# Mutating a minibinder against an Acidovorax GGDEF protein

The target is a GGDEF domain-containing protein from Acidovorax.

Target sequence: MAGGDDVLRQFVALAQQCLRKEDVMGRLGGEEFAIFLPNADGPGAEAVAERLRALVETQPLRADHHAIPVTVSIGVALCTRGDSAETVLKRADAAMYLAKQNGRNRVEVAESPVPI

Starting binder: MEEERDEEGLTPIEREYLRMRRTFMRIFRRELREARRRGEPPNGIVIALMVLFEGLSPEEEEEAMKAWEKALRELQ

Computed backbone of the complex, before any changes:
Amino acid sequence: MAGGDDVLRQFVALAQQCLRKEDVMGRLGGEEFAIFLPNADGPGAEAVAERLRALVETQPLRADHHAIPVTVSIGVALCTRGDSAETVLKRADAAMYLAKQNGRNRVEVAESPVPI
Amino acid sequence: MEEERDEEGLTPIEREYLRMRRTFMRIFRRELREARRRGEPPNGIVIALMVLFEGLSPEEEEEAMKAWEKALRELQ
Repeated sequence: MAGGDDVLRQFVALAQQCLRKEDVMGRLGGEEFAIFLPNADGPGAEAVAERLRALVETQPLRADHHAIPVTVSIGVALCTRGDSAETVLKRADAAMYLAKQNGRNRVEVAESPVPI
Repeated sequence: MEEERDEEGLTPIEREYLRMRRTFMRIFRRELREARRRGEPPNGIVIALMVLFEGLSPEEEEEAMKAWEKALRELQ
């Protein structure tokens, strides 16, 4: 029965392949998600983001009887001293928007806040 | 047939989106708080992502979005 193999479930399964047990994934909206990688550094997080981007690009997703071509546009932000959950998420979101604006299907890394 | 709105004026889908957001924020804040409890600054990386449909007409996007929203309800 094809009802259990829809696009969202397929996307979540792909994303889970890229995540460790300690990583936390959530939804911001219907097509927007966020992932928290505790204790990850920049290169490690960029590797996770790029692996997810590439997997989505190369794995066809299906809605009922149609293959739906999808990509992900990804923003990555490092949690730093002084951040709240809201501030770091806003930086990641801004980078994600730049990824969409700069051609979609790409990873953008947010600039760290300027130290005092 | 129009979707029913709750007392706050939200459709069932809009309410689900708010729940998903609230759940993520609760978990994320907890993880940051635990890092602080260990005597460390907040440490880690947030990835925000948007799944985008490619090469679809507005009608095709609407159809795909309906399928996506149906899947969201089934994952509850």

Every structure and binding change here comes from computation rather than experiment.

## Trial 1: F24Y, P42A, V51F

If F24Y, P42A and V51F were made, binding would probably weaken. The binder's Phe24 lies against target Ala34 and Ile35, its Val51 meets target Phe11 and Phe33, and its Pro42 only grazes the surface. Larger side chains may crowd the first two sites, but the mutant cannot be placed reliably enough to tell.

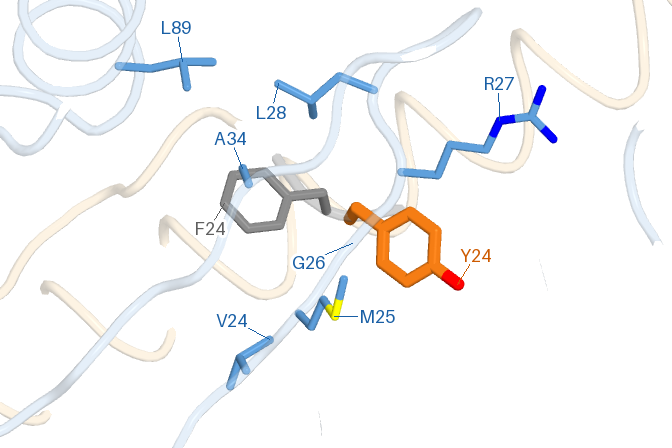
F24Y near target Met25, Gly26 and Ala34, with the old side chain gray, the new one orange and the target's residues blue. In every panel, a dashed line is a polar contact in that particular model; the text follows the consensus of the predictions, so the two can differ.

## Trial 2: Y17N, M25W, I45R

Honestly, the Y17N, M25W, I45R mutant looks like a step backward in the prediction, and its placement is uncertain. Binder Tyr17 and Met25 contact the target from the first helix, while Ile45, on the binder's strand, nestles against target Leu37, Ala45 and Leu78. A charge in that greasy spot is one plausible culprit.

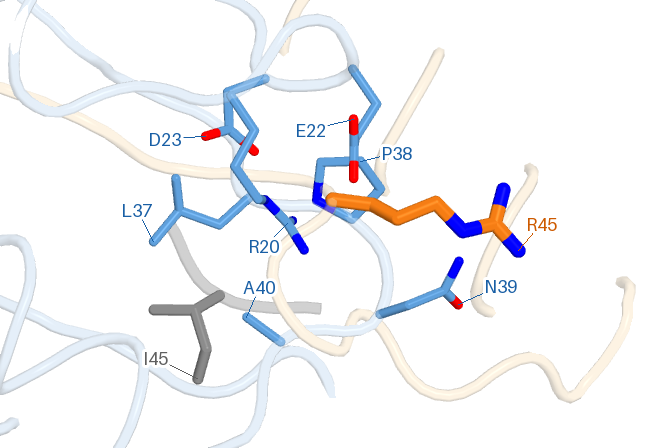
I45R overlaid on the earlier pose, near target Leu37, Pro38 and Asn39.

## Trial 3: F24H, W68E

As for F24H with W68E, the binder is predicted to bind worse, with no dependable pose. Trp68, on its second helix, covers target Val7, Leu8, Phe11 and Phe33 and hydrogen-bonds to the target's Gly30 backbone. Both mutations put polar groups on largely nonpolar surfaces, so either could be responsible.

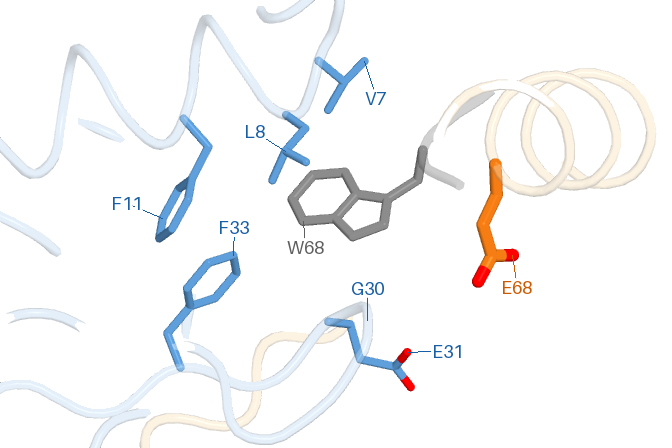
W68E overlaid on the earlier pose, near target Leu8, Phe11 and Phe33.

## Trial 4: F28W, R29K

The predicted verdict on F28W with R29K is destabilizing for binding. Binder Phe28 sits among target Phe36, Cys79, Ala85 and Val88, and its neighbor Arg29 forms a salt bridge with target Glu86. Lysine keeps the charge, making tryptophan's bulk the likelier problem, though no trustworthy pose confirms this.

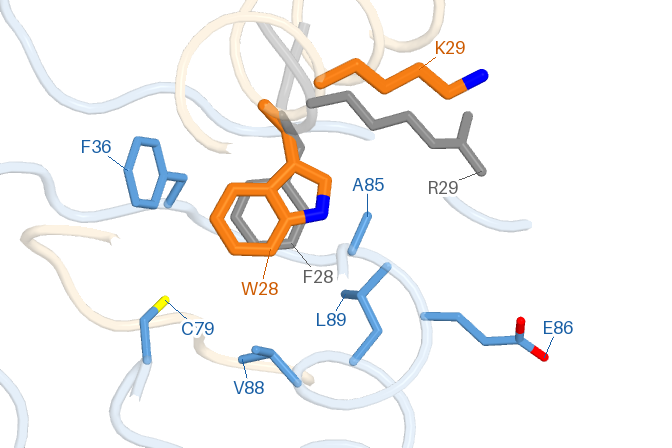
F28W and R29K near target Phe36, Ala85 and Glu86.

## Trial 5: R38D

If R38D were made, binding would probably be unchanged. Neither side chain at this first-helix position makes lasting contact with the target, which may be why reversing the charge matters so little. The starting binder remains the current lead.

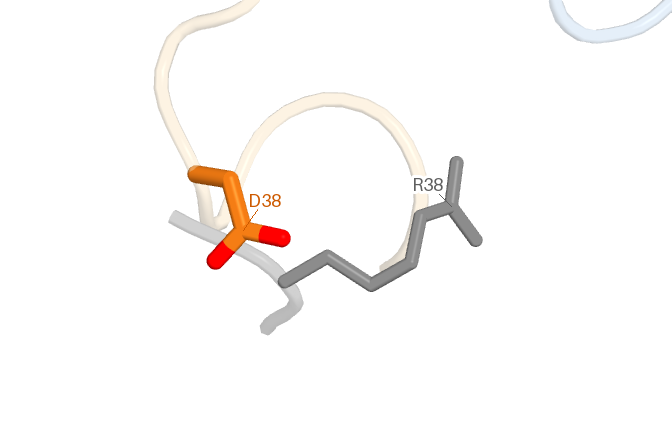
R38D with the old binder overlaid on the new pose and no target residue close enough to draw.

## Trial 6: L75D

L75D looks like a wash in the prediction. Leu75, near the binder's end, touches target Leu8 and Arg9, whereas aspartate makes no consistent contact. This edge of the interface apparently contributes little, and the mutation is dropped.

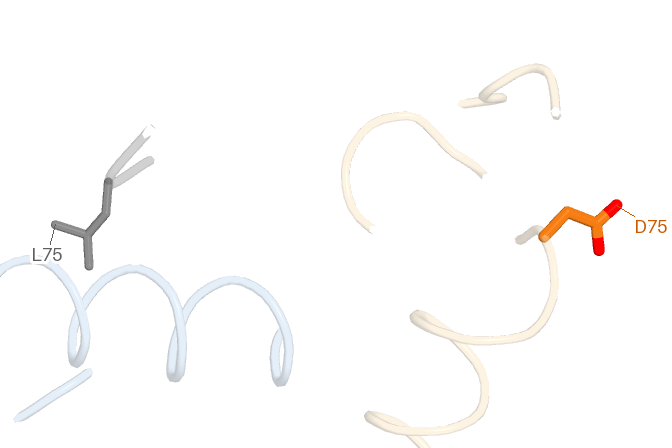
L75D with the old binder overlaid on the new pose and no target residue close enough to draw.

## Trial 7: F28L

With F28L, the binder is predicted to bind far better. Leucine keeps target Phe36 and Ala85, trading Cys79 and Val88 for Leu89. Nearby, binder Ile27 reaches target Phe36 and binder Leu32 reaches target Cys79 and Asp83, although binder Tyr17 loses its contacts. Together with the tryptophan trial, this suggests that a smaller hydrophobic side chain lets the helix settle better. This mutant becomes the current lead.

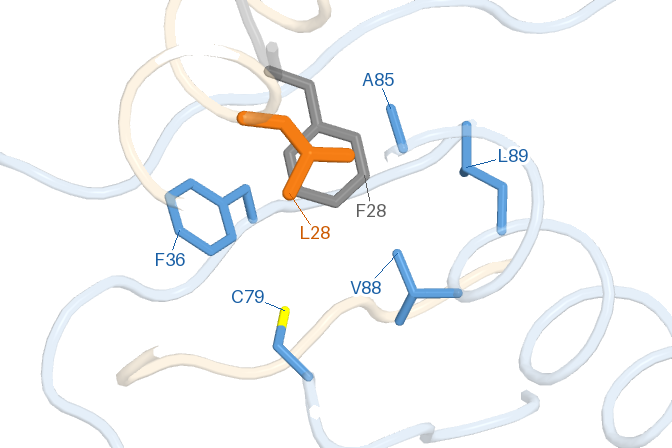
F28L among target Phe36, Ala85 and Leu89.

## Trial 8: L72F

The computed verdict on L72F is neutral for binding. On the binder's second helix, phenylalanine keeps leucine's contact with target Leu8 and adds target Arg27. The site seems to tolerate a ring without rewarding it, and Leu72 stays.

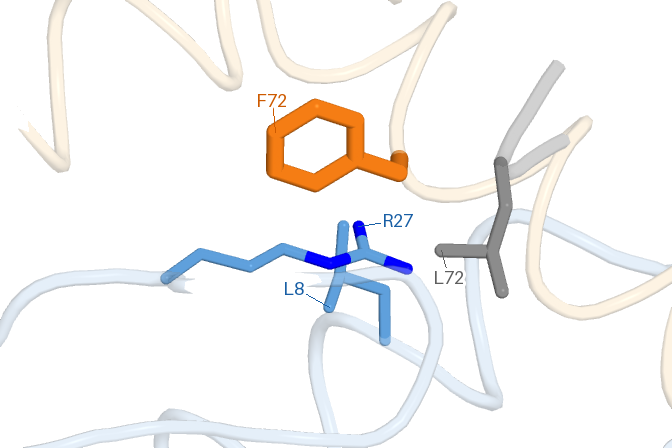
L72F near target Leu8 and Arg27, with the old binder overlaid on the new pose.

## Trial 9: R21K, E54Q, L56F

If R21K, E54Q and L56F were made, binding would probably stay about the same. Binder Lys21 touches target Leu28, which arginine only brushed, and binder position 56 swaps target Ile68 for Pro69. Gln54, just past the binder's strand, loses glutamate's salt bridge with target Arg104 but keeps its backbone bond to Pro69. The bridge may be dispensable, or the changes may cancel. None is kept.

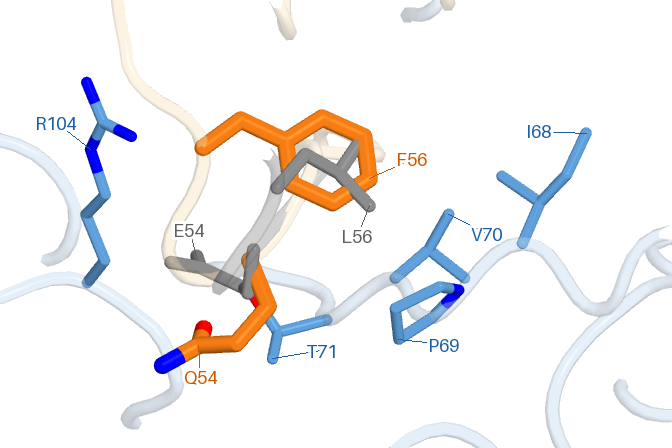
E54Q and L56F near target Pro69, Thr71 and Arg104.

## Trial 10: I27A, I47F, L56N

The I27A, I47F, L56N mutant looks like an improvement in predicted binding. On the binder's strand, Ile47's side chain meets only target Leu37, while Phe47 also reaches Ile35, Ala45, Val48, Ala49, Ile74 and Val76. Binder Ala27 still touches target Val24 and Phe36, and binder Asn56 lets go of target Ile68. Fuller hydrophobic packing could explain the gain, but no mutation is tested alone. All three enter the current lead.

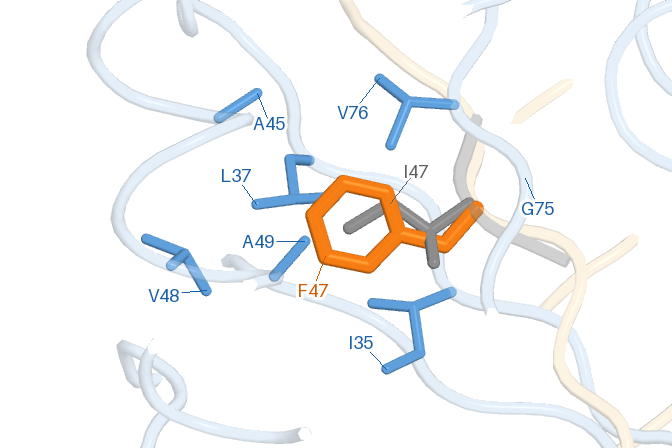
I47F among target Ile35, Leu37, Val48 and Val76.

## Trial 11: A48R, F53Y

As for A48R with F53Y, the binder is expected to bind better. Its Ala48 side chain touches only target Ala92. Arg48 extends along target Leu89 and Met96 and forms salt bridges with Glu32 and Asp93, a good match for a long side chain with a positive tip. Binder Tyr53 gives up target Val7, Glu31 and Val70, but gains Pro69 and a backbone hydrogen bond to Arg104. Either could contribute, and both join the current lead.

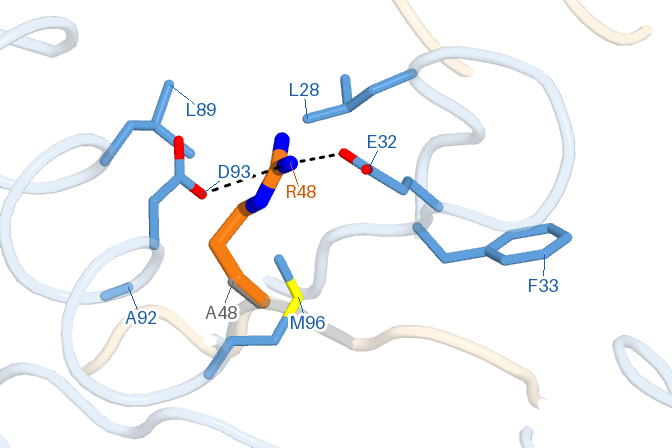
A48R near target Glu32, Asp93 and Met96.

## Trial 12: G44Y, V46L, F47M

The predicted verdict on G44Y, V46L and F47M is strongly destabilizing for binding, although all three strand positions keep their backbone bonds. Binder Met47 loses target Ala45, Val48 and Val76. Binder Tyr44 and Leu46 both press on target Phe36 and Val88, while binder Leu32 loses target Cys79 and Asp83. The added bulk may be displacing the first helix. The set is discarded.

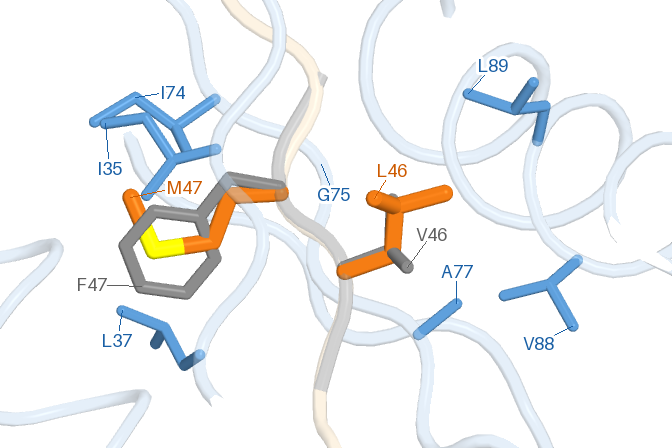
F47M and V46L near target Ile35, Leu37 and Val88.

## Trial 13: F47I, M50E

If F47I and M50E were made, binding would probably change little. The binder's Ile47 side chain again meets only target Leu37. Binder Glu50 keeps methionine's contacts and adds a salt bridge with target Lys100, but sits near the like-charged Glu31 and Glu32. Either the effects offset each other or Phe47 matters less than its contacts suggest. The current lead stands.

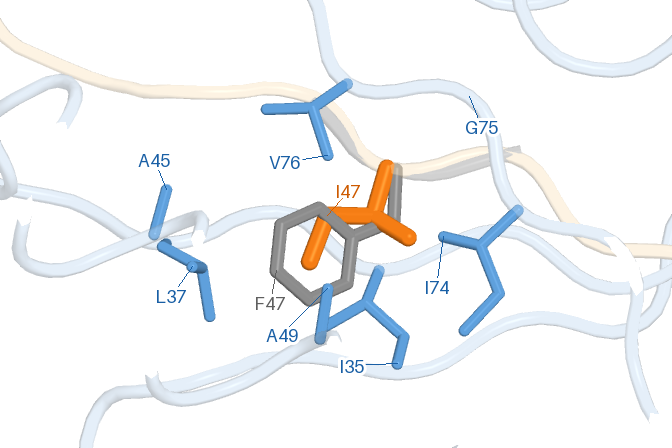
F47I near target Ile35, Leu37 and Val76.

## Trial 14: R21D, F24H, P41I

Honestly, the R21D, F24H, P41I mutant looks like a big step backward in the prediction, with no credible pose. Binder Arg21 and Pro41 only skim the target, whereas binder Phe24 rests against target Val24, Ala34, Ile35, Phe36 and Leu89. A more polar ring in that hydrophobic patch is the natural suspect, though unproven. The set is dropped.

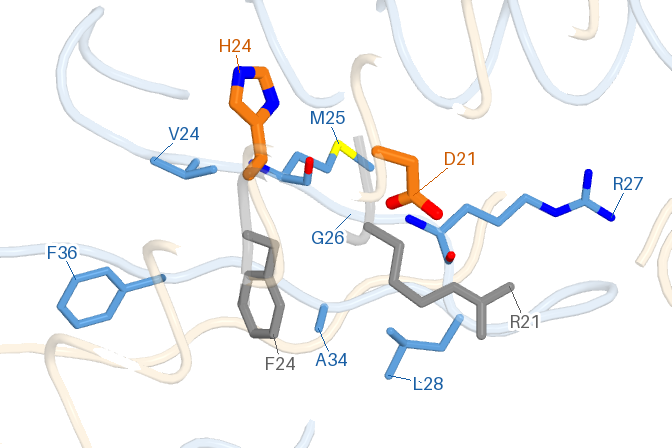
F24H and R21D overlaid on the earlier pose, near target Val24, Arg27 and Phe36.

## Trial 15: L32I

With L32I, the binder is predicted to bind about as well as before. Isoleucine keeps target Ser84 and Ala85 but loses Cys79 and Asp83, while binder Arg36 gains a hydrogen bond to the target's Asp83 backbone. That may be an even trade, and Leu32 stays.

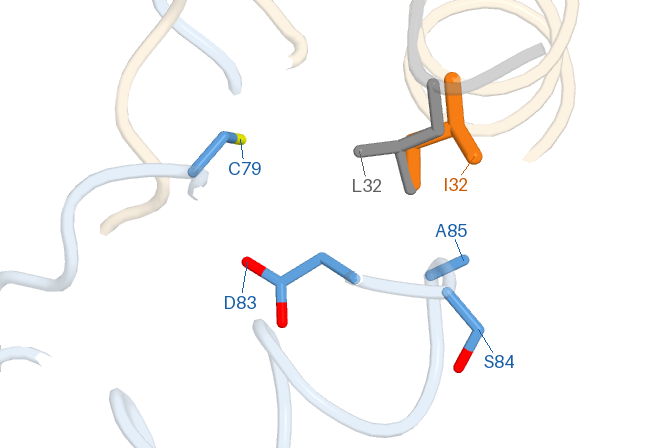
L32I near target Cys79, Asp83, Ser84 and Ala85.

## Trial 16: N43S, G44M

The computed verdict on N43S with G44M is destabilizing for binding. Binder Ser43 loses asparagine's side-chain contacts with target Asn39 but hydrogen-bonds to Ala40. Binder Met44 adds contacts with target Phe36 and Pro38, while binder Ala27 and Leu28 lose target Val24 and Val88, respectively. As with tyrosine, a side chain at position 44 may get in the first helix's way. Neither mutation is kept.

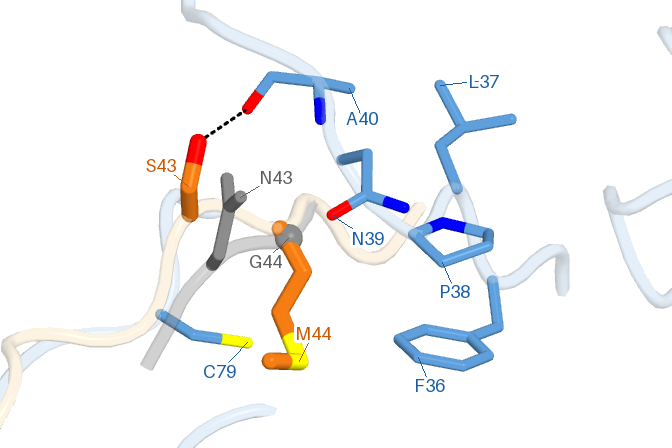
G44M and N43S near target Phe36, Asn39 and Cys79.

## What this target wants from a binder

The best design comes from trial 11. It carries I27A, F28L, I47F, A48R, F53Y and L56N, and is predicted to bind far better than the starting binder.

Final binder: MEEERDEEGLTPIEREYLRMRRTFMRALRRELREARRRGEPPNGIVFRLMVLYEGNSPEEEEEAMKAWEKALRELQ

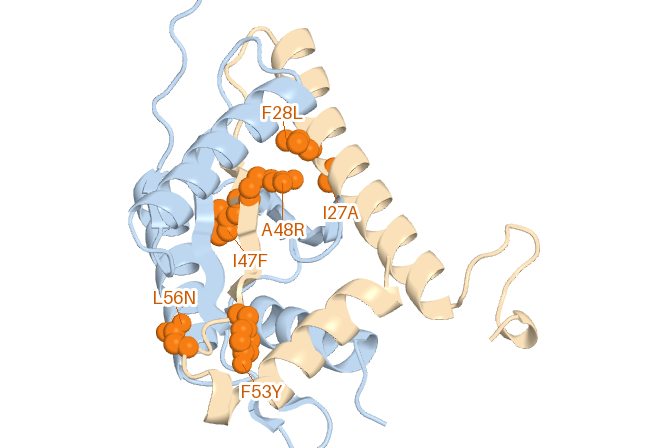
The final complex, with the target pale blue, the binder pale orange and the mutated side chains as orange spheres.

The predictions favor a binder strand, residues 44 to 54, that pairs with the target's backbone on both sides. It does best with glycine at 44, hydrophobic side chains at 45, 46, 47, 49 and 51, and arginine at 48 facing target Glu32 and Asp93. Position 47 accommodates phenylalanine or isoleucine.

On the binder's helices, the predictions favor Phe24 and Trp68 against nonpolar patches and, most clearly, a modestly sized leucine at 28 beside target Phe36. Binder positions 32, 38, 72 and 75 tolerate the substitutions tried.

The changes to avoid, all inferred from combined mutations, are bulk at binder positions 28 and 44, more polar rings at 24, and charge at 45 or 68. Extra contacts alone do not guarantee better predicted binding.